# Mutations in a minibinder against host specificity protein

The target is a host specificity protein, or possibly a single domain of it.

Target sequence: MTENNEKVFTPTPNLSREQLIEKLQRGENLTDEEVNILKYYNDAEERKQLDRIIPGVNDVFSKHYNLKEYGLEFDIKIKAPNIIENGKIQARREAYLEGMGMAVSNFIFQSYQMLATIRVCGVEVPEVLADDEKIYNLYVLGVIAKDYGEWLNSFRY

The site combines helices and loops. Much of it is hydrophobic, including target Tyr96, Leu97, Met100, Val104, Phe107, Ile108, Tyr112 and Leu138, while Glu98, Ser105 and the backbone of Ala103 offer polar partners.

The starting design is a helical minibinder of 69 residues: MKLTFEEAKKIAKEIAKEKAKEEGDEDLFLHFFRETIEYFLINGMITHKDFLRLLKEGVKENEEALAAR

Predicted starting complex, target first:
């Protein structure tokens, strides 16, 4: 790291984050450079956590729905899919559509995608959506699909 | 509220024919037919199975019509 890049600090090999914390615990003063290095470590770690899915921590979409026009009120929880689960979701969607996936509108495609996602990745599934044979109206799936998709996309930045 | 398979087929074909004529393009028949049966499905007027059957029949008939021209 050159000294010409004043706003971007690269930690030096002198001291690790843990060593800097131990120095403080011993009552020793940190130099201005050491303080900036410690801030860099902490700030970098916070940015990673804000922009990433962490399995078991922030990997579950959770929302309360009150769809008064349909008389439905429920909670749903759906985890983010891993690579294996994505494959299972795609296979199940194609089974629902019986090979017609290229022939339907995007709304229909995404509705069945959402249903497949709930079956593979559902953590808490309301009774109204628990049985394929009892789902008569696709609109509720479309509403959830929009919200879930927006939630997933928030991790890509 | 519910439509039988034959009712849905008849109504969707009539609507698709009318819309294709209004646009002046009979090649849009399948587009409007699909739109109509999707509307039926989204609103719970036909079953999932009837929807797929209608769509498959519509696509097949369209392919046969193109082959005949």
């Amino acid at each position: 790291m050159t000294e010409n890049n004043e706003k971007v600090f690269t930690p030096t090999p002198n001291l690790s984050r843990e060593q800097l914390i131990e120095k403080l615990q011993r009552g020793e003063n940190l130099t201005d450079e050491e303080v900036n290095i410690l801030k860099y470590y902490n700030d970098a770690e916070e940015r990673k956590q804000l922009d990433r899915i962490i399995p078991g921590v922030n990997d579950v979409f959770s929302k309360h729905y009150n769809l008064k026009e349909y008389g439905l009120e429920f909670d749903i929880k759906i985890k983010a899919p891993n690579i294996i689960e994505n494959g299972k979701i795609q296979a199940r969607r194609e089974a629902y559509l019986e090979g017609m996936g290229m022939a339907v509108s995007n709304f229909i495609f995404q509705s069945y995608q959402m249903l497949a996602t709930i079956r593979v990745c559902g953590v808490e599934v309301p009774e109204v959506l628990a049985d394929d044979e009892k789902i008569y109206n696709l609109y509720v799936l479309g509403v959830i699909a929009k919200d879930y998709g927006e939630w997933l996309n928030s991790f890509r930045y | 509220m519910k439509l039988t398979f034959e009712e849905a087929k008849k109504i969707a074909k009539e609507i698709a024919k009318e819309k294709a004529k209004e646009e002046g393009d009979e090649d849009l028949f399948l587009h409007f037919f699909r739109e109509t049966i999707e509307y039926f499905l989204i609103n719970g007027m036909i079953t999932h199975k009837d929807f797929l059957r209608l769509l498959k029949e519509g696509v097949k008939e369209n392919e046969e019509a193109l082959a005949a021209r």

The binder meets this surface with Arg34, Glu38, Leu41 and Ile42 from helix 2, and His48, Phe51, Leu52, Leu55 and Lys56 from helix 3. All structures and changes in binding described here are computed, and none has been checked by experiment. Each mutant is made from, and compared with, the best design so far, called the reference.

1. E38R and F51M alter both helices. Binder Glu38 hydrogen bonds to the backbone and side chain of target Ser105 and lies against Ile108, while binder Phe51 rests on target Val104. Predicted binding is greatly reduced, and the mutant cannot be placed reliably on the target. Either the charge reversal or the loss of the ring could be responsible.

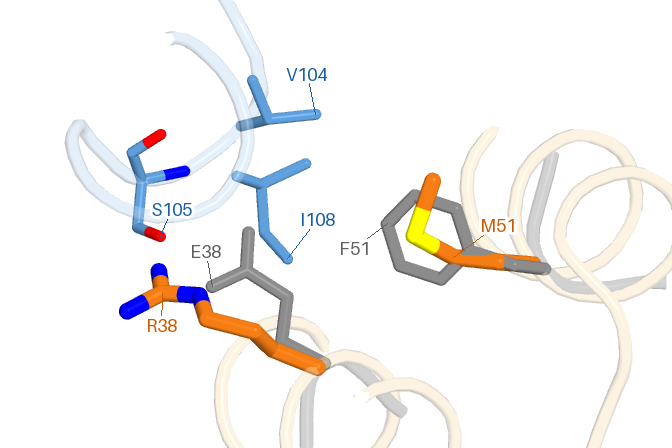
E38R and F51M overlaid on the reference pose near target Val104, Ser105 and Ile108, with old side chains gray, new ones orange and target residues blue. Throughout, dashed lines are the polar contacts of just the one model drawn; the discussion ignores those that don't recur across predictions.

2. E38L changes only the glutamate that pairs with target Ser105. The modelled interaction gets much weaker, with no dependable binding geometry. A leucine side chain cannot accept hydrogen bonds, so it probably covers the serine's polar groups without satisfying them.

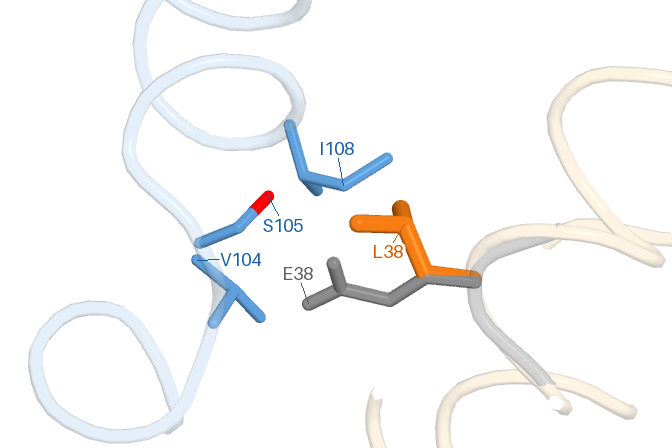
E38L superimposed on the reference pose, with target Val104, Ser105 and Ile108.

3. L52N and V59D put polar groups on helix 3, where Leu52 nestles among target Leu97, Glu98 and Met100, and Val59 only grazes Met100. The pair is predicted to be strongly deleterious, and no convincing complex emerges. Losing the leucine's packing is the likelier cause, although the two effects are not separated.

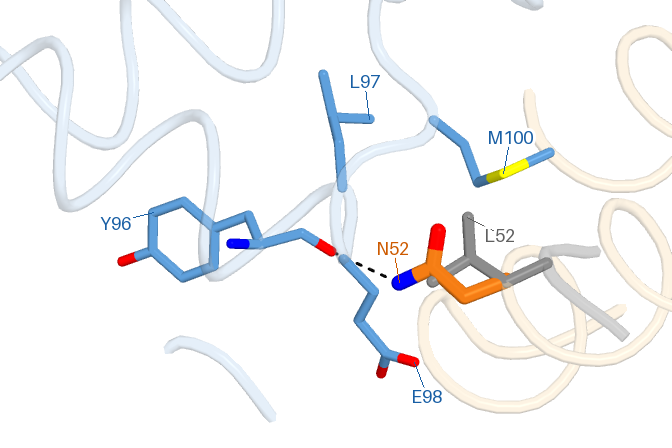
L52N beside target Tyr96, Leu97, Glu98 and Met100.

4. H48L replaces a helix 3 histidine that contacts target Tyr96 and Tyr112 and hydrogen bonds to the latter. Predicted binding is improved, and this mutant becomes the reference. Leucine gives up the hydrogen bond but still touches both rings, and is plausibly cheaper to remove from water. Binder Ile42 also gains contact with target Leu138 and Tyr139, including a hydrogen bond between its backbone and that of Leu138.

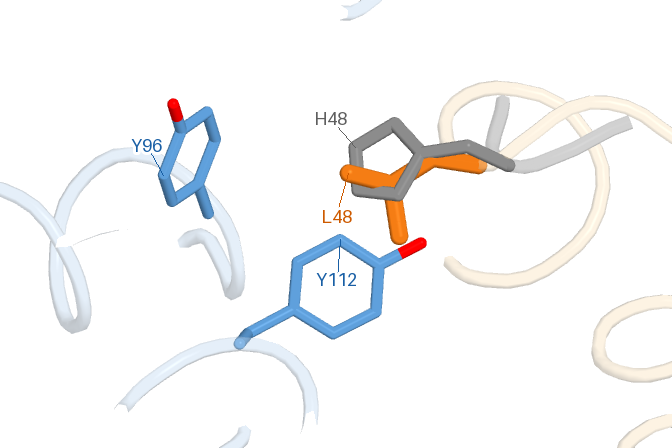
H48L with target Tyr96 and Tyr112.

5. I42L moves a branch in the helix 2 side chain that now touches target Phe107, Ile108, Leu138 and Tyr139. The mutation is predicted to be very harmful. Leucine loses the Ile108 contact and the backbone bond to Leu138, and binder Glu38 loses its bond to the backbone of target Ser105. The altered shape seems to disturb how the helix sits.

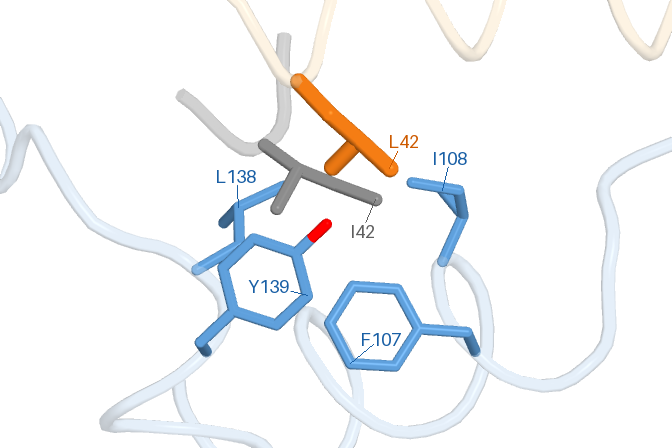
I42L among target Phe107, Ile108, Leu138 and Tyr139.

6. F51H exchanges the phenyl ring on target Val104 for an imidazole. Predicted binding falls sharply, and the binder's position becomes uncertain. A smaller, polar ring is presumably a poor cover for the valine's methyl groups.

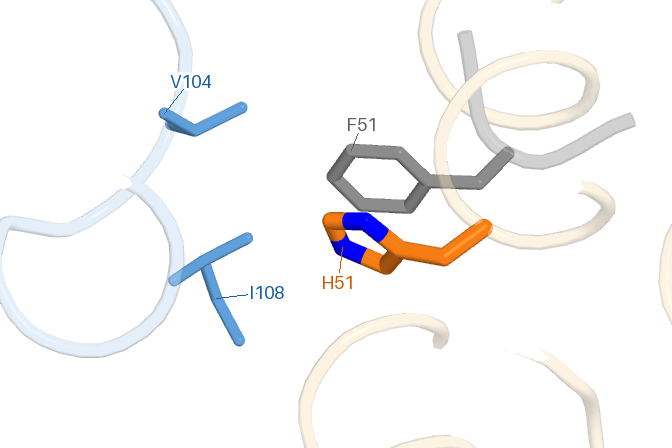
F51H near target Val104 and Ile108.

7. G44I adds a side chain in the loop between helices 2 and 3, where glycine makes a backbone-to-backbone hydrogen bond with target Tyr136. Predicted binding is essentially unchanged, so the reference keeps glycine. Isoleucine loses that bond but leans on target Asn137, and the two changes may roughly cancel.

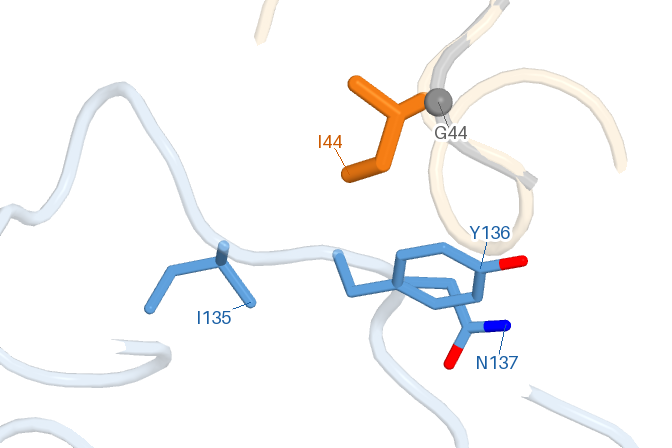
G44I alongside target Ile135, Tyr136 and Asn137.

8. F51I puts a branched aliphatic group in place of the ring covering target Val104. The modelled interaction becomes far weaker, with no well-defined complex. Hydrophobicity alone appears insufficient: together with the histidine mutant, this suggests a need for phenylalanine's reach and broad nonpolar face.

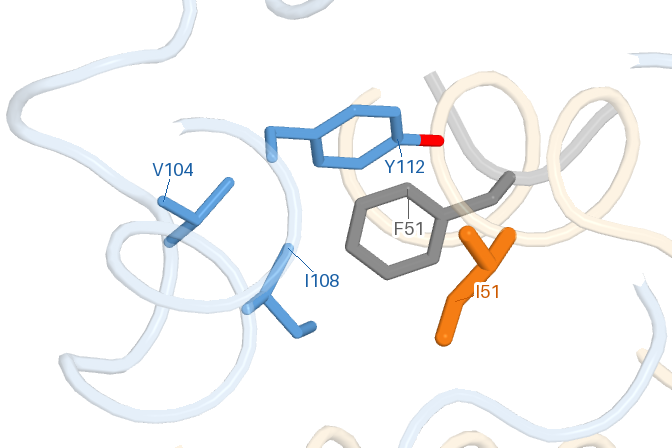
F51I with target Val104, Ile108 and Tyr112.

9. L52R introduces a positive charge where leucine meets target Leu97, Glu98 and Met100. It is predicted to be severely deleterious, and the binder finds no reliable placement. Although Glu98 could in principle pair with arginine, this spot seems to call for compact, nonpolar packing.

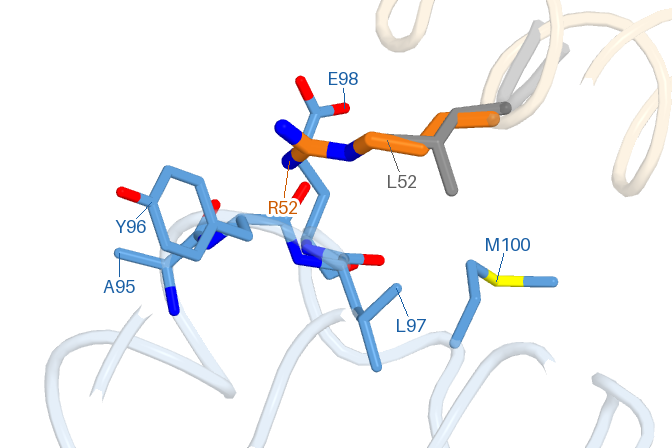
L52R overlaid on the reference pose, with target Tyr96, Leu97, Glu98 and Met100.

10. L41Y and K56L come together. Binder Leu41 contacts target Ile108 and Leu138, and binder Lys56 forms a salt bridge with target Glu98 while lying along Met100. Predicted binding is much reduced. Tyr41 keeps its neighbours and adds a hydrogen bond to target Tyr112, but Leu56 retains only Met100, and binder Arg34 and Glu38 lose their bonds to the target backbone. Tyrosine's bulk, the missing salt bridge or both may outweigh the new bond.

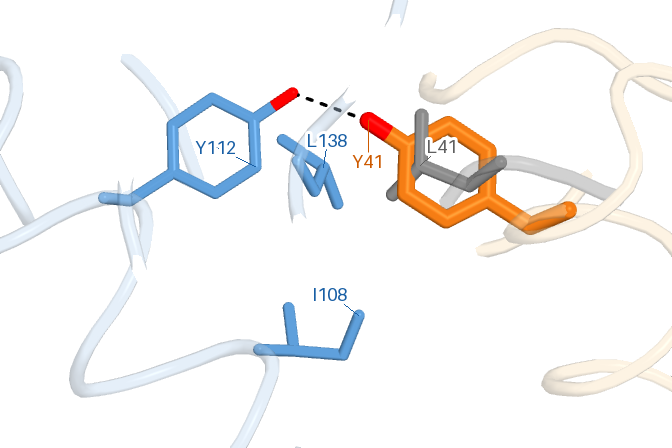
L41Y beside target Ile108, Tyr112 and Leu138.

11. I42K places lysine where isoleucine sits among target Phe107, Ile108, Leu138 and Tyr139. The modelled interaction gets weaker. Lysine no longer packs against Leu138, but keeps the other contacts and the backbone hydrogen bond, which may be why it costs less than leucine did. Its charge is probably unwelcome in these nonpolar surroundings.

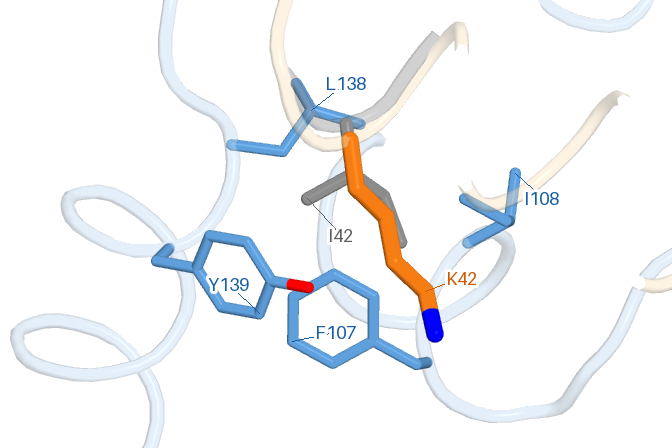
I42K with target Phe107, Ile108, Leu138 and Tyr139.

12. E38G removes the side chain that bonds to target Ser105 and contacts Ile108. Predicted binding is reduced. Glycine hardly reaches Ile108 and the Ser105 bonds are gone, though binder Phe51 picks up contact with Ile108. The penalty is milder than for leucine, perhaps because a gap leaves the serine open to water.

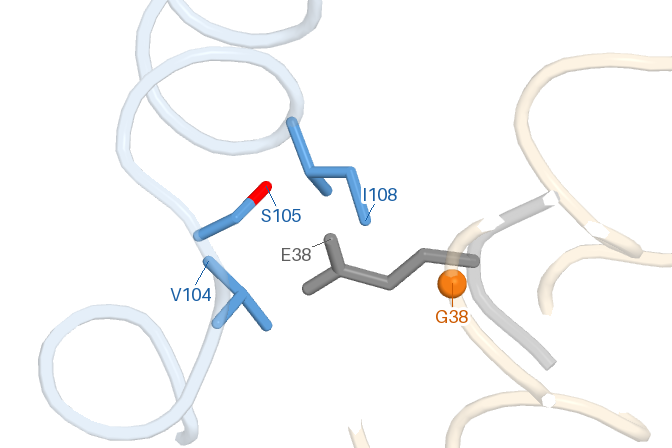
E38G near target Val104, Ser105 and Ile108.

13. L48F enlarges the residue lying against target Tyr96 and Tyr112. This is predicted to be highly harmful, and no trustworthy arrangement of the two proteins results. Aromatic neighbours do not guarantee stacking, and the space that takes leucine may be too tight for a rigid phenyl ring.

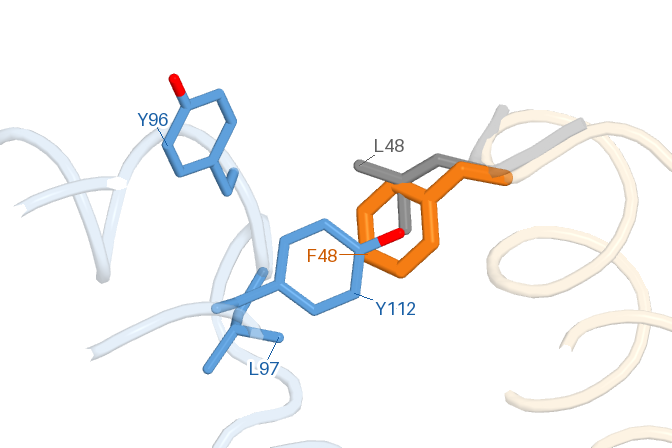
L48F with target Tyr96, Leu97 and Tyr112.

14. F32L and I42S both fall in helix 2. Binder Phe32 has no persistent contact with the target, whereas Ile42 touches target Phe107, Ile108, Leu138 and Tyr139. The modelled interaction gets stronger, and both mutations enter the reference. Serine releases Phe107 and Ile108 but keeps Leu138, Tyr139 and the backbone bond, while binder Asn43 gains a hydrogen bond to Tyr139. A small residue may let this end of the helix settle more favorably, but F32L could also contribute.

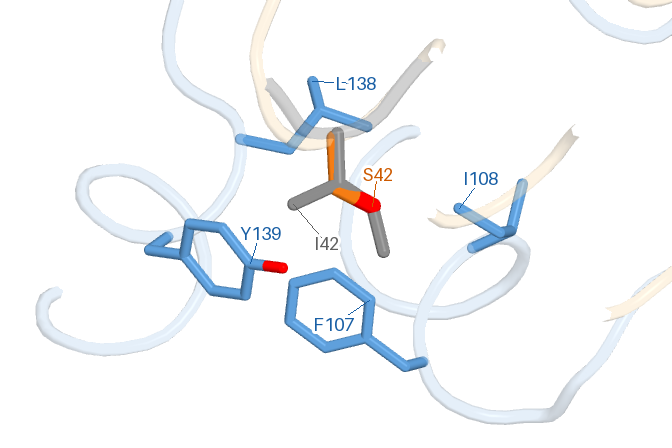
I42S among target Phe107, Ile108, Leu138 and Tyr139.

15. L30Y changes a helix 2 leucine that makes no lasting contact with the target. It is predicted to be beneficial and is carried forward. The tyrosine has no regular target partner either, although binder Asn43 now also packs against target Tyr139. The effect is presumably indirect, and the contacts do not explain how it arises.

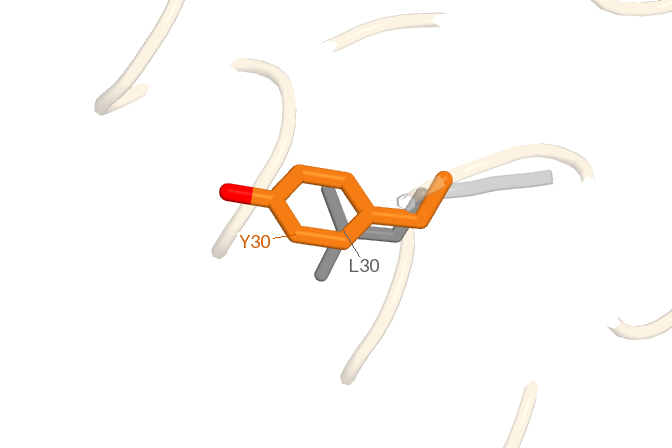
L30Y, with no target residue near enough to be drawn.

16. N43Y replaces the asparagine at the end of helix 2 that both touches and hydrogen bonds to target Tyr139. Predicted binding drops. The new ring still contacts Tyr139 but makes no hydrogen bond, suggesting that its hydroxyl cannot take up the position of the shorter amide.

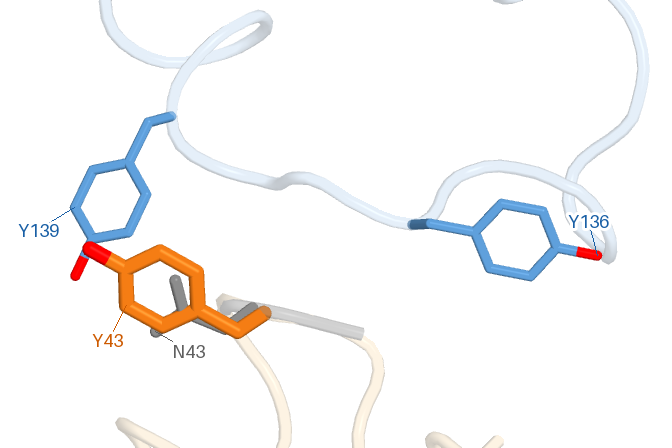
N43Y beside target Tyr136 and Tyr139.

17. R34F substitutes the helix 2 arginine that bonds to the backbone of target Ala103 and, in this reference, lies against Val104. The change is predicted to be harmful. Phenylalanine makes no consistent target contact, probably because it lacks arginine's reach and hydrogen bond donors. A new contact between binder Lys2 and target Tyr136 does not make up the difference.

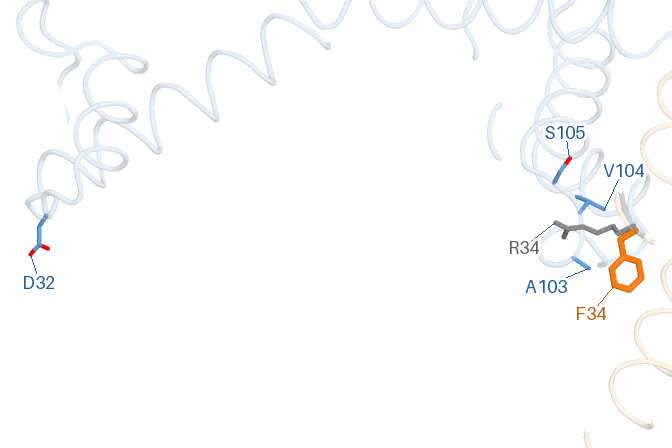
R34F with target Asp32, Ala103, Val104 and Ser105.

18. R34H and L48R alter the arginine at target Ala103 and Val104 and the leucine at target Tyr96 and Tyr112. The modelled interaction weakens markedly. His34 disengages, and binder Ser42 stops packing against target Leu138. Arg48 still touches both tyrosines and adds a hydrogen bond to the backbone of Tyr96. Burying its charge may compound the loss at position 34, but neither mutation is tested alone.

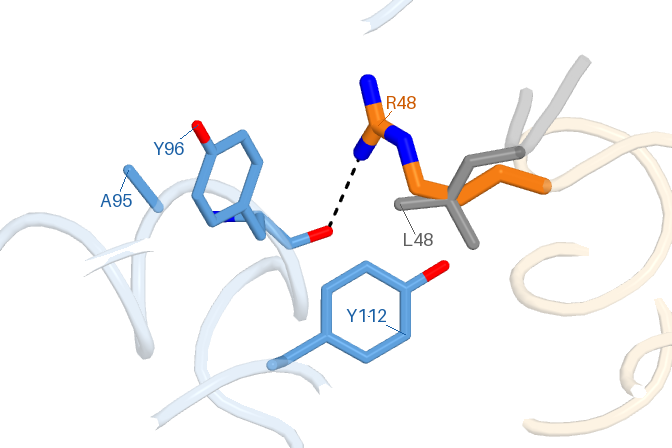
L48R near target Ala95, Tyr96 and Tyr112.

19. N43L swaps the amide bonded to target Tyr139 for a nonpolar group of similar size. Predicted binding is reduced. Leucine touches Tyr139 without the hydrogen bond, and binder Ser42 loses its packing against target Leu138. Both replacements at position 43 keep contact yet do worse, which points to the hydrogen bond as the useful feature.

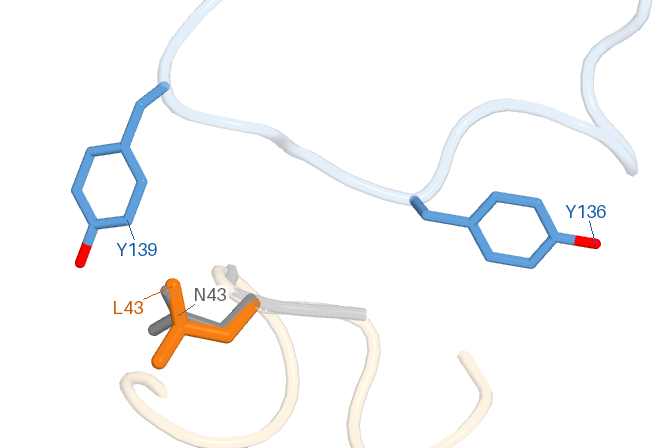
N43L with target Tyr136 and Tyr139.

The best design overall is mutant 15, which carries L30Y, F32L, I42S and H48L. Its predicted binding is greatly improved over the start, and its interface is modelled with confidence.

Final sequence: MKLTFEEAKKIAKEIAKEKAKEEGDEDLFYHLFRETIEYFLSNGMITLKDFLRLLKEGVKENEEALAAR

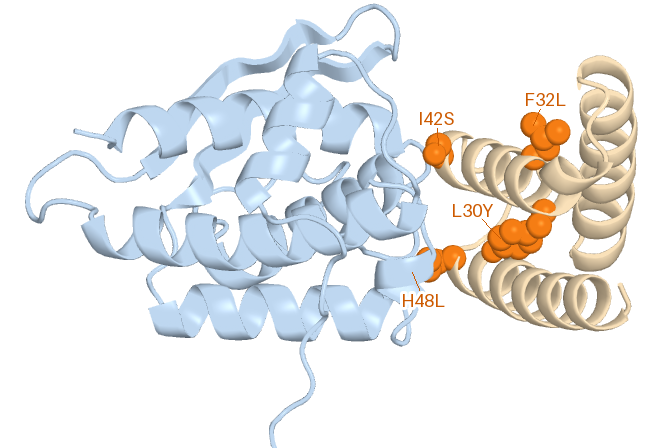
The whole final complex, with the target pale blue, the binder pale orange and side chains that differ from the start as orange spheres.

On binder helix 2, the predictions favor a series of hydrogen bonds: a long donor, Arg34, for the backbone of target Ala103; an acceptor, Glu38, for target Ser105; and a short amide, Asn43, for target Tyr139. Between them, binder Leu41 covers target Ile108 and Leu138. The backbones of binder Ser42 and Gly44 bond to target Leu138 and Tyr136, respectively, though isoleucine is tolerated at 44. Serine at 42 is favored in company with Leu32, whereas leucine and lysine at 42 are disfavored. Binder Tyr30 is predicted to help without a direct contact.

On helix 3, the predictions favor nonpolar side chains of particular shapes: Leu48 against target Tyr96 and Tyr112, Phe51 over target Val104, and Leu52 beside target Leu97 and Met100. Binder Leu55 also contacts Met100 and Lys56 pairs with target Glu98, but their individual contributions are untested. The changes to avoid are a phenyl ring at 48, smaller substitutes at 51, charge within the hydrophobic contacts, and hydrophobic replacements for the side chains that hydrogen bond at 34, 38 and 43.